The target was the flagellar secretion chaperone FliS.

Target sequence: MTNPYSAYENNYTQIESKEDLLIKTYEEILSLLNIAKFALQENDIKTKAESITKITDAILVLKASLDKESGREIAENLDKLYDFCIEELLKANTLNKEEHIQNVIEVLTPIYEGFKEARKNLNENR

Starting nanobody, numbered sequentially along the chain: QLQLVESGGGLVQAGGSMRLSCAASRNILIYEMGWHRQAPGKQRELVAKIQPGGTDYADSVKGRFTISRDNTKNTVYLQMNSLKVEDTAVYYCAASNLLTGESYWGQGTQVTVSS

Predicted complex (target, then binder):
């Protein structure tokens, strides 16, 4: 079984584990993506731009937190997927096309679900 | 589980064109999708692959074949132009999950190029 958490540096605090922090980060990003999508549908350019900026910043943090030495292939694949998401967010912001937001949702959702499943398995196998 | 179904193969004259399709049973954004082919008596070889952020081609098909994807239809295409008799093979659609490494294959579609 591949542990996707090996793609990330051990940066947890005494209050939260790495696993919980990553899941919280993904949940916030997915929430902001839905806000950006709704803002585009409503022609709310300000909310759209603010949301996309926050999402982009969060993805850049996820990308910078990757441990490519320890995480090997999974970290490199996540890095490529994050670059794709950043490119799609730029297109969503400049072209005002909802499809680019949707592409980011469709990439990040299975990653998020993979992290949730991995956390469940770690708790069961302790 | 990802299921892949190829279509579009058949008989074509050398110099002609053909488009293969590969329909996936679910969203393909987190997969590296590819086409492989196997001629009679030969090993299966990579033809083209596509993932978020890029494509790659075997040297023997560069400039003649184009891989593309339509994420709304969960479908990958292989446009084959300037076909040669050497392109005769069974063409297989393949997917590799970028997060898990798990691989999936279609059943294949025959492409026959006649001179």
């Amino acid at each position: 079984m591949t542990n996707p958490y090996s793609a990330y540096e051990n940066n947890y605090t005494q209050i939260e584990s790495k696993e919980d922090l990553l899941i919280k980060t993904y949940e916030e990003i997915l929430s902001l993506l839905n806000i950006a999508k709704f803002a585009l549908q409503e022609n709310d350019i300000k909310t759209k731009a603010e949301s996309i900026t926050k999402i982009t910043d969060a993805i850049l943090v996820l990308k910078a937190s990757l441990d490519k030495e320890s995480g090997r292939e999974i970290a490199e694949n996540l890095d490529k997927l994050y670059d794709f998401c950043i490119e799609e967010l730029l297109k969503a912001n400049t072209l005002n096309k909802e499809e680019h937001i949707q592409n980011v949702i469709e990439v990040l959702t299975p990653i998020y679900e993979g992290f949730k499943e991995a956390r469940k398995n770690l708790n069961e196998n302790r | 589980q990802l299921q892949l179904v190829e279509s579009g193969g058949g008989l074509v004259q050398a110099g002609g064109s053909m488009r293969l399709s590969c329909a996936a049973s679910r969203n393909i954004l987190i997969y590296e999708m590819g086409w492989h082919r196997q001629a009679p008596g030969k090993q299966r070889e990579l033809v083209a692959k596509i993932q978020p952020g890029g494509t790659d081609y075997a040297d023997s098909v560069k400039g003649r074949f184009t891989i593309s994807r339509d994420n709304t239809k969960n479908t990958v295409y292989l446009q084959m132009n300037s076909l040669k008799v050497e392109d005769t093979a069974v063409y297989y659609c393949a997917a590799s999950n970028l997060l898990t490494g798990e691989s999936y294959w279609g059943q294949g579609t025959q492409v026959t190029v006649s001179s």

All structures and binding effects here were computed rather than measured, and they may be mistaken.

## Trial 1: L98Y

L98Y replaced a leucine in the nanobody's CDR3 that lay against target Asn77 and hydrogen-bonded to it through the backbone. The substitution was predicted to diminish binding, so the starting design remained the parent sequence. The variant could not be placed reliably on FliS. A rigid aromatic ring may have fitted poorly where the loop ran close to the target helix.

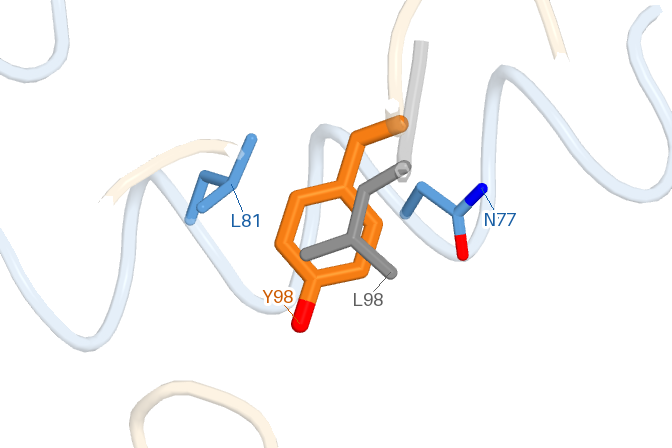
L98Y with target Asn77 and Leu81, showing the old side chain in gray, the new one in orange and the target's residues in blue. The close-ups each come from a single predicted structure, whose polar contacts are dashed; the description keeps to bonds found in a majority of the models.

## Trial 2: L98K

L98K exchanged the same leucine, next to target Asn77, for a flexible, positively charged lysine. This too was predicted to diminish binding, and Leu98 stayed. No dependable bound structure emerged, but one possible cost was bringing a charge into a spot that suited a nonpolar side chain.

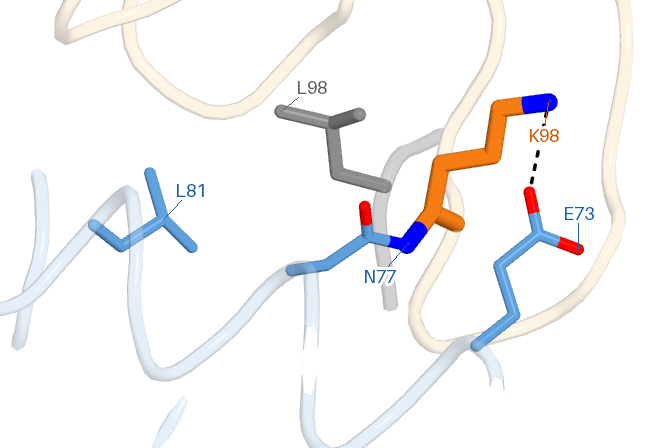
L98K with target Glu73, Asn77 and Leu81.

## Trial 3: L99H

The next CDR3 residue, Leu99, touched target Ile74 and Ile111. Changing it to histidine, L99H, was predicted to diminish binding relative to the parent sequence, which was kept. The histidine's contacts were uncertain, although a polar imidazole ring would plausibly be a poor partner for these hydrophobic side chains.

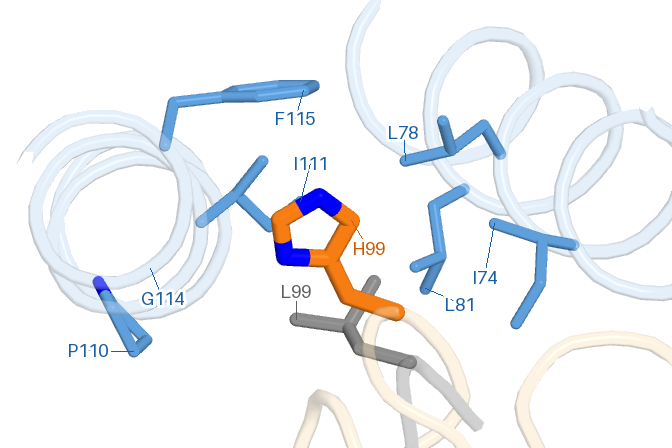
L99H with target residues including Ile74, Leu78, Pro110 and Ile111.

## Trial 4: P52W

P52W put a tryptophan in CDR2, where Pro52 had rested on target Phe84. The larger residue was predicted to diminish binding and was not carried forward. The variant's position on the target was unclear, so crowding by the bulky indole was only a possible explanation.

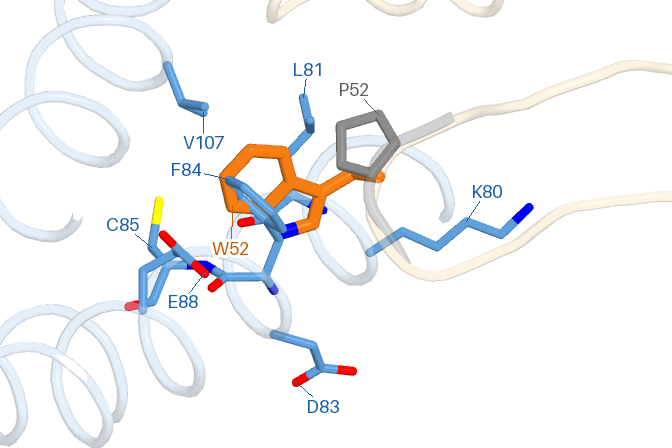
P52W laid onto the parent sequence's pose, with target residues including Lys80, Leu81 and Phe84.

## Trial 5: P52M

With P52M, the proline against target Phe84 became a long, unbranched methionine. The parent sequence again stood, as the substitution was predicted to diminish binding. Modelling gave no trustworthy arrangement of the complex. Methionine may have been too long for the site, or too flexible to replace a compact ring.

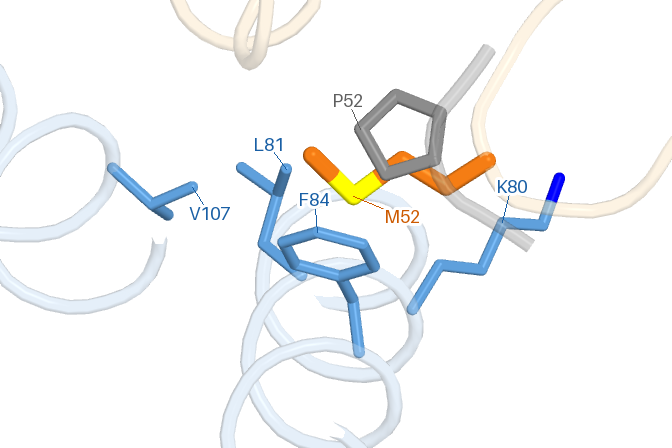
P52M with target Lys80, Leu81, Phe84 and Val107.

## Trial 6: S96R

S96R introduced an arginine in CDR3 in place of a serine that had no consistent contact with FliS. It was predicted to boost binding, and the variant became the parent sequence. Arg96 formed a salt bridge with target Glu73. The long, positively charged side chain probably helped by reaching a carboxylate too distant for serine.

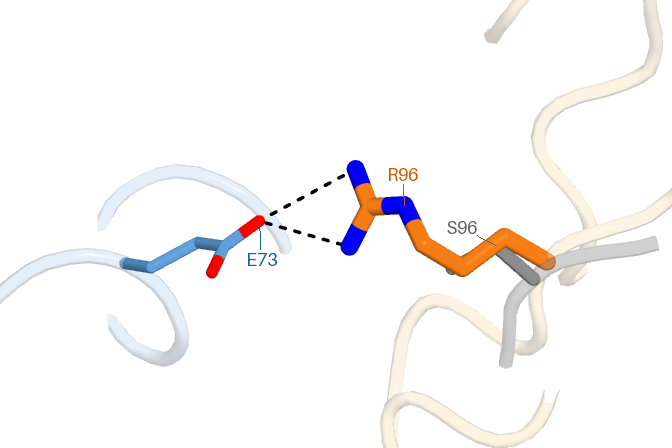
S96R with target Glu73.

## Trial 7: I30M

In CDR1, I30M changed an isoleucine that sat against target Val107 and Pro110. Compared with the parent sequence, now carrying S96R, it was predicted to diminish binding sharply and was dropped. The modelled complex was too uncertain to assign new contacts. Both residues are hydrophobic, which suggested that isoleucine's short, branched shape mattered here.

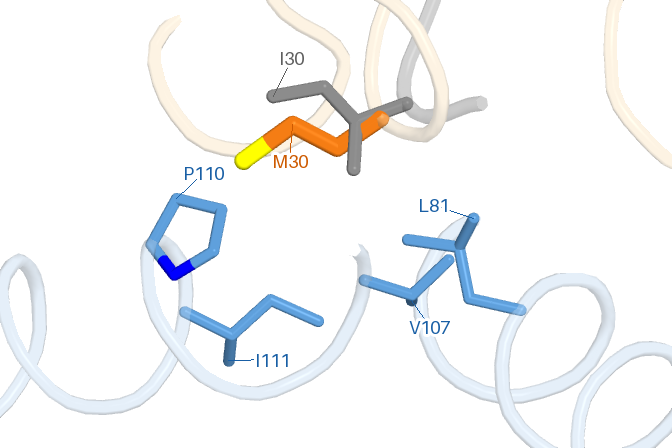
I30M with target Leu81, Val107, Pro110 and Ile111.

## Trial 8: N27I

Asn27, also in CDR1, made a hydrogen bond to target Glu106, and N27I replaced it with a nonpolar residue of similar size. The change was predicted to diminish binding greatly, so Asn27 was retained. Where the variant would sit was unresolved. An isoleucine side chain cannot donate a hydrogen bond, and it may have left the target's carboxylate without a partner.

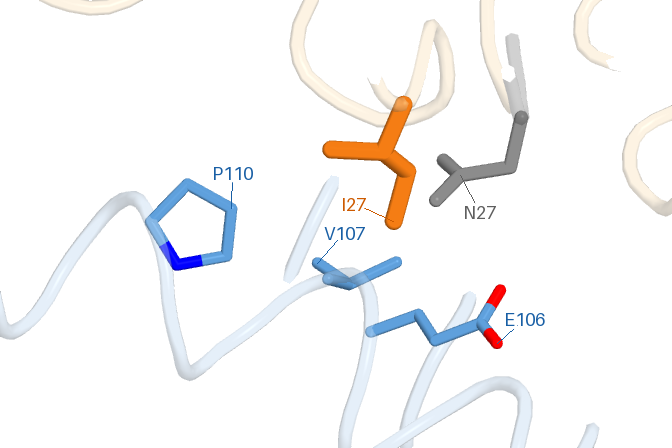
N27I with target Glu106, Val107 and Pro110.

## Trial 9: L99I

L99I swapped CDR3 Leu99, which in the current parent sequence contacted target Pro110 and Ile111, for its isomer. Conservative as it was, the substitution was predicted to diminish binding by a wide margin, and it was set aside. There was no reliable structure to explain the loss. Taken with L99H, it suggested that the site needed leucine's shape as well as its hydrophobicity, since isoleucine branches closer to the backbone.

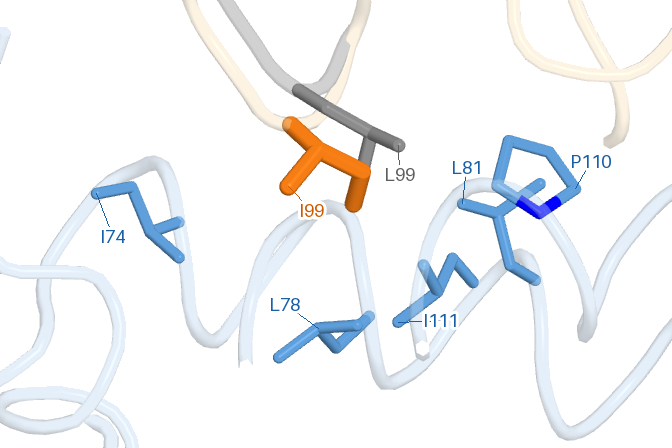
L99I with target Ile74, Leu78, Leu81, Pro110 and Ile111.

## Trial 10: G101L

G101L added a side chain at CDR3 Gly101, which had made no lasting contact with the target. The leucine was predicted to boost binding and joined S96R in the parent sequence. Leu101 lay against target Glu73 and Ile74. It likely extended the buried surface beside the salt bridge, covering the isoleucine and the aliphatic part of the glutamate.

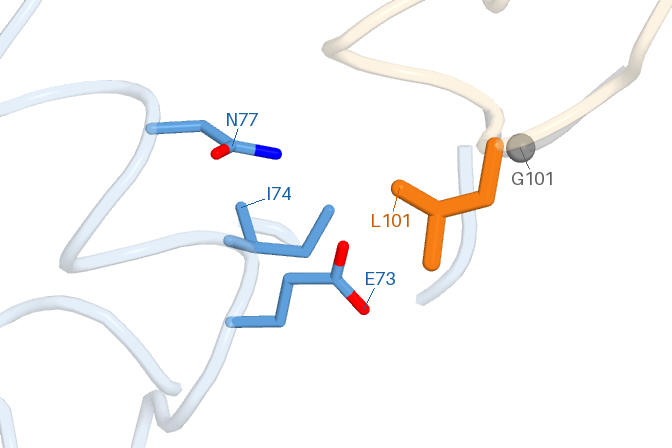
G101L with target Glu73, Ile74 and Asn77.

## Trial 11: P52V

P52V placed a valine at CDR2 position 52, where the proline now touched target Leu81 and Phe84. This substitution was predicted to boost binding strongly, and it was carried forward with S96R and G101L. Val52 kept those contacts and also reached target Lys80. A compact, branched side chain seemed to fit this helix surface better than tryptophan or methionine, though those had been tried in an earlier parent sequence. Removing proline's backbone constraint may also have helped.

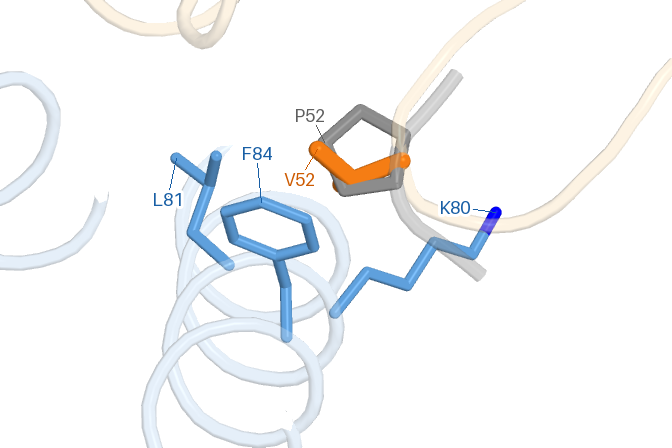
P52V with target Lys80, Leu81 and Phe84.

## Trial 12: T100F

Thr100 lay between Leu99 and Leu101 in CDR3 without steadily engaging FliS. Its replacement by phenylalanine, T100F, was predicted to diminish binding severely, leaving the parent sequence unchanged. Phe100 touched target Met1, Pro4 and Gly114, and nanobody Leu98 gained a contact with target Leu81. These additions did not explain the loss, though accommodating the ring near the target's N-terminus may have carried a cost.

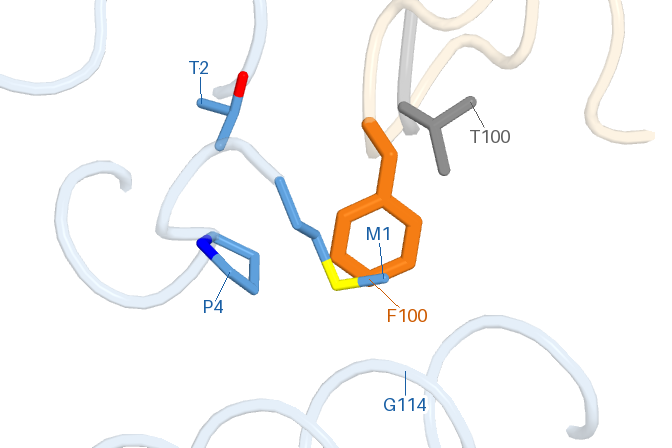
T100F with target Met1, Thr2, Pro4 and Gly114.

## Trial 13: L98H

L98H altered the CDR3 leucine that still leaned on target Asn77 and made a backbone hydrogen bond to it. Histidine was predicted to diminish binding substantially and was not adopted. His98 preserved both interactions, formed a further hydrogen bond to Asn77 and touched target Leu81. The new bond may not have repaid the cost of stripping water from a polar ring. As with tyrosine and lysine, the position appeared to prefer a purely aliphatic side chain.

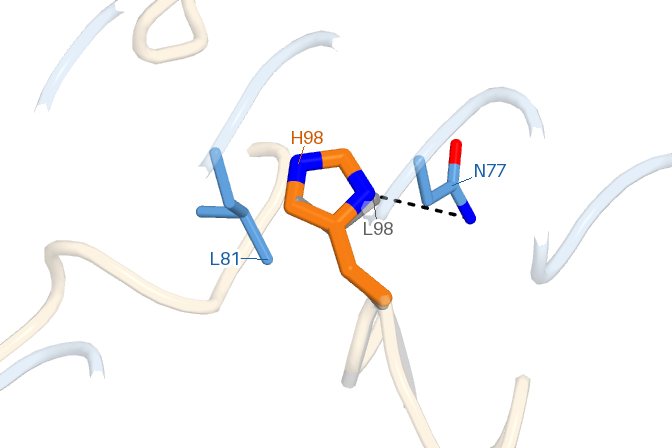
L98H with target Asn77 and Leu81.

## Trial 14: T100Y

T100Y put a tyrosine at CDR3 Thr100, which had no regular partner on the target. The substitution was predicted to diminish binding, though less than T100F, and threonine stayed. Tyr100 contacted only target Met1. That contact gave no clear reason for the result, but the two variants together suggested that an aromatic ring was poorly tolerated at this point in the loop.

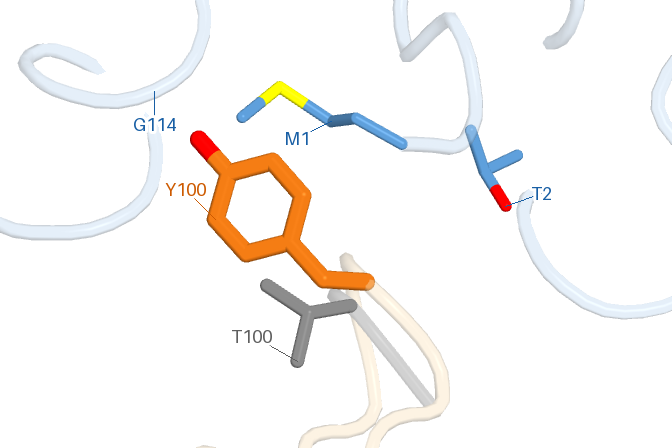
T100Y with target Met1, Thr2 and Gly114.

## Trial 15: L29E

L29E brought a glutamate into CDR1, where Leu29 had nestled among target Phe84, Asn103 and Val107. It was predicted to diminish binding steeply, and the parent sequence was kept. Glu29 still touched Val107 but lost the other contacts, and its carboxylate lay close to target Glu106. Charge repulsion and lost hydrophobic packing probably both contributed.

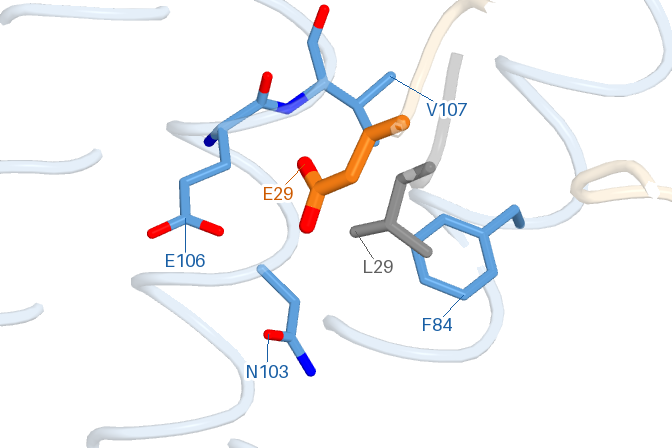
L29E with target Phe84, Asn103, Glu106 and Val107.

## The final design and what the predictions favored

The best design carried S96R/G101L/P52V. Together these substitutions were predicted to boost binding greatly over the starting nanobody, and the interface was modelled with confidence.

Final sequence: QLQLVESGGGLVQAGGSMRLSCAASRNILIYEMGWHRQAPGKQRELVAKIQVGGTDYADSVKGRFTISRDNTKNTVYLQMNSLKVEDTAVYYCAARNLLTLESYWGQGTQVTVSS

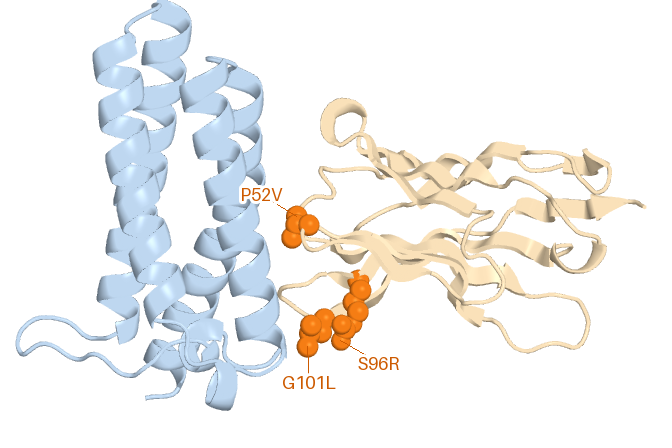
The whole final complex, with FliS in pale blue, the nanobody in pale orange and the side chains of S96R/G101L/P52V as orange spheres.

The predictions favored a binder that covered this helical face of FliS with branched aliphatic side chains. In CDR1, Leu29 met target Phe84, Asn103 and Val107, while Ile30 met target Val107 and Pro110. In CDR2, the small Val52 fitted against target Lys80, Leu81 and Phe84. CDR3 supplied Leu98 at target Asn77, with its backbone hydrogen bond, Leu99 at target Pro110 and Ile111, and Leu101 at target Glu73 and Ile74.

Polar partners were favored opposite the target's glutamates. Nanobody Arg96 paired with Glu73, and Asn27 lay against Glu106, although its earlier hydrogen bond was not seen in the final model.

The predictions disfavored polar or charged groups in place of the binder's leucines at 29, 98 and 99, including an acid near target Glu106. They also went against aromatic rings at binder positions 52, 98 and 100, and isoleucine at 27. Hydrophobicity alone was not enough: methionine at 30 or 52 and isoleucine at 99 were all predicted to diminish binding, so the favored side chains appeared to match the target in length and branching as well.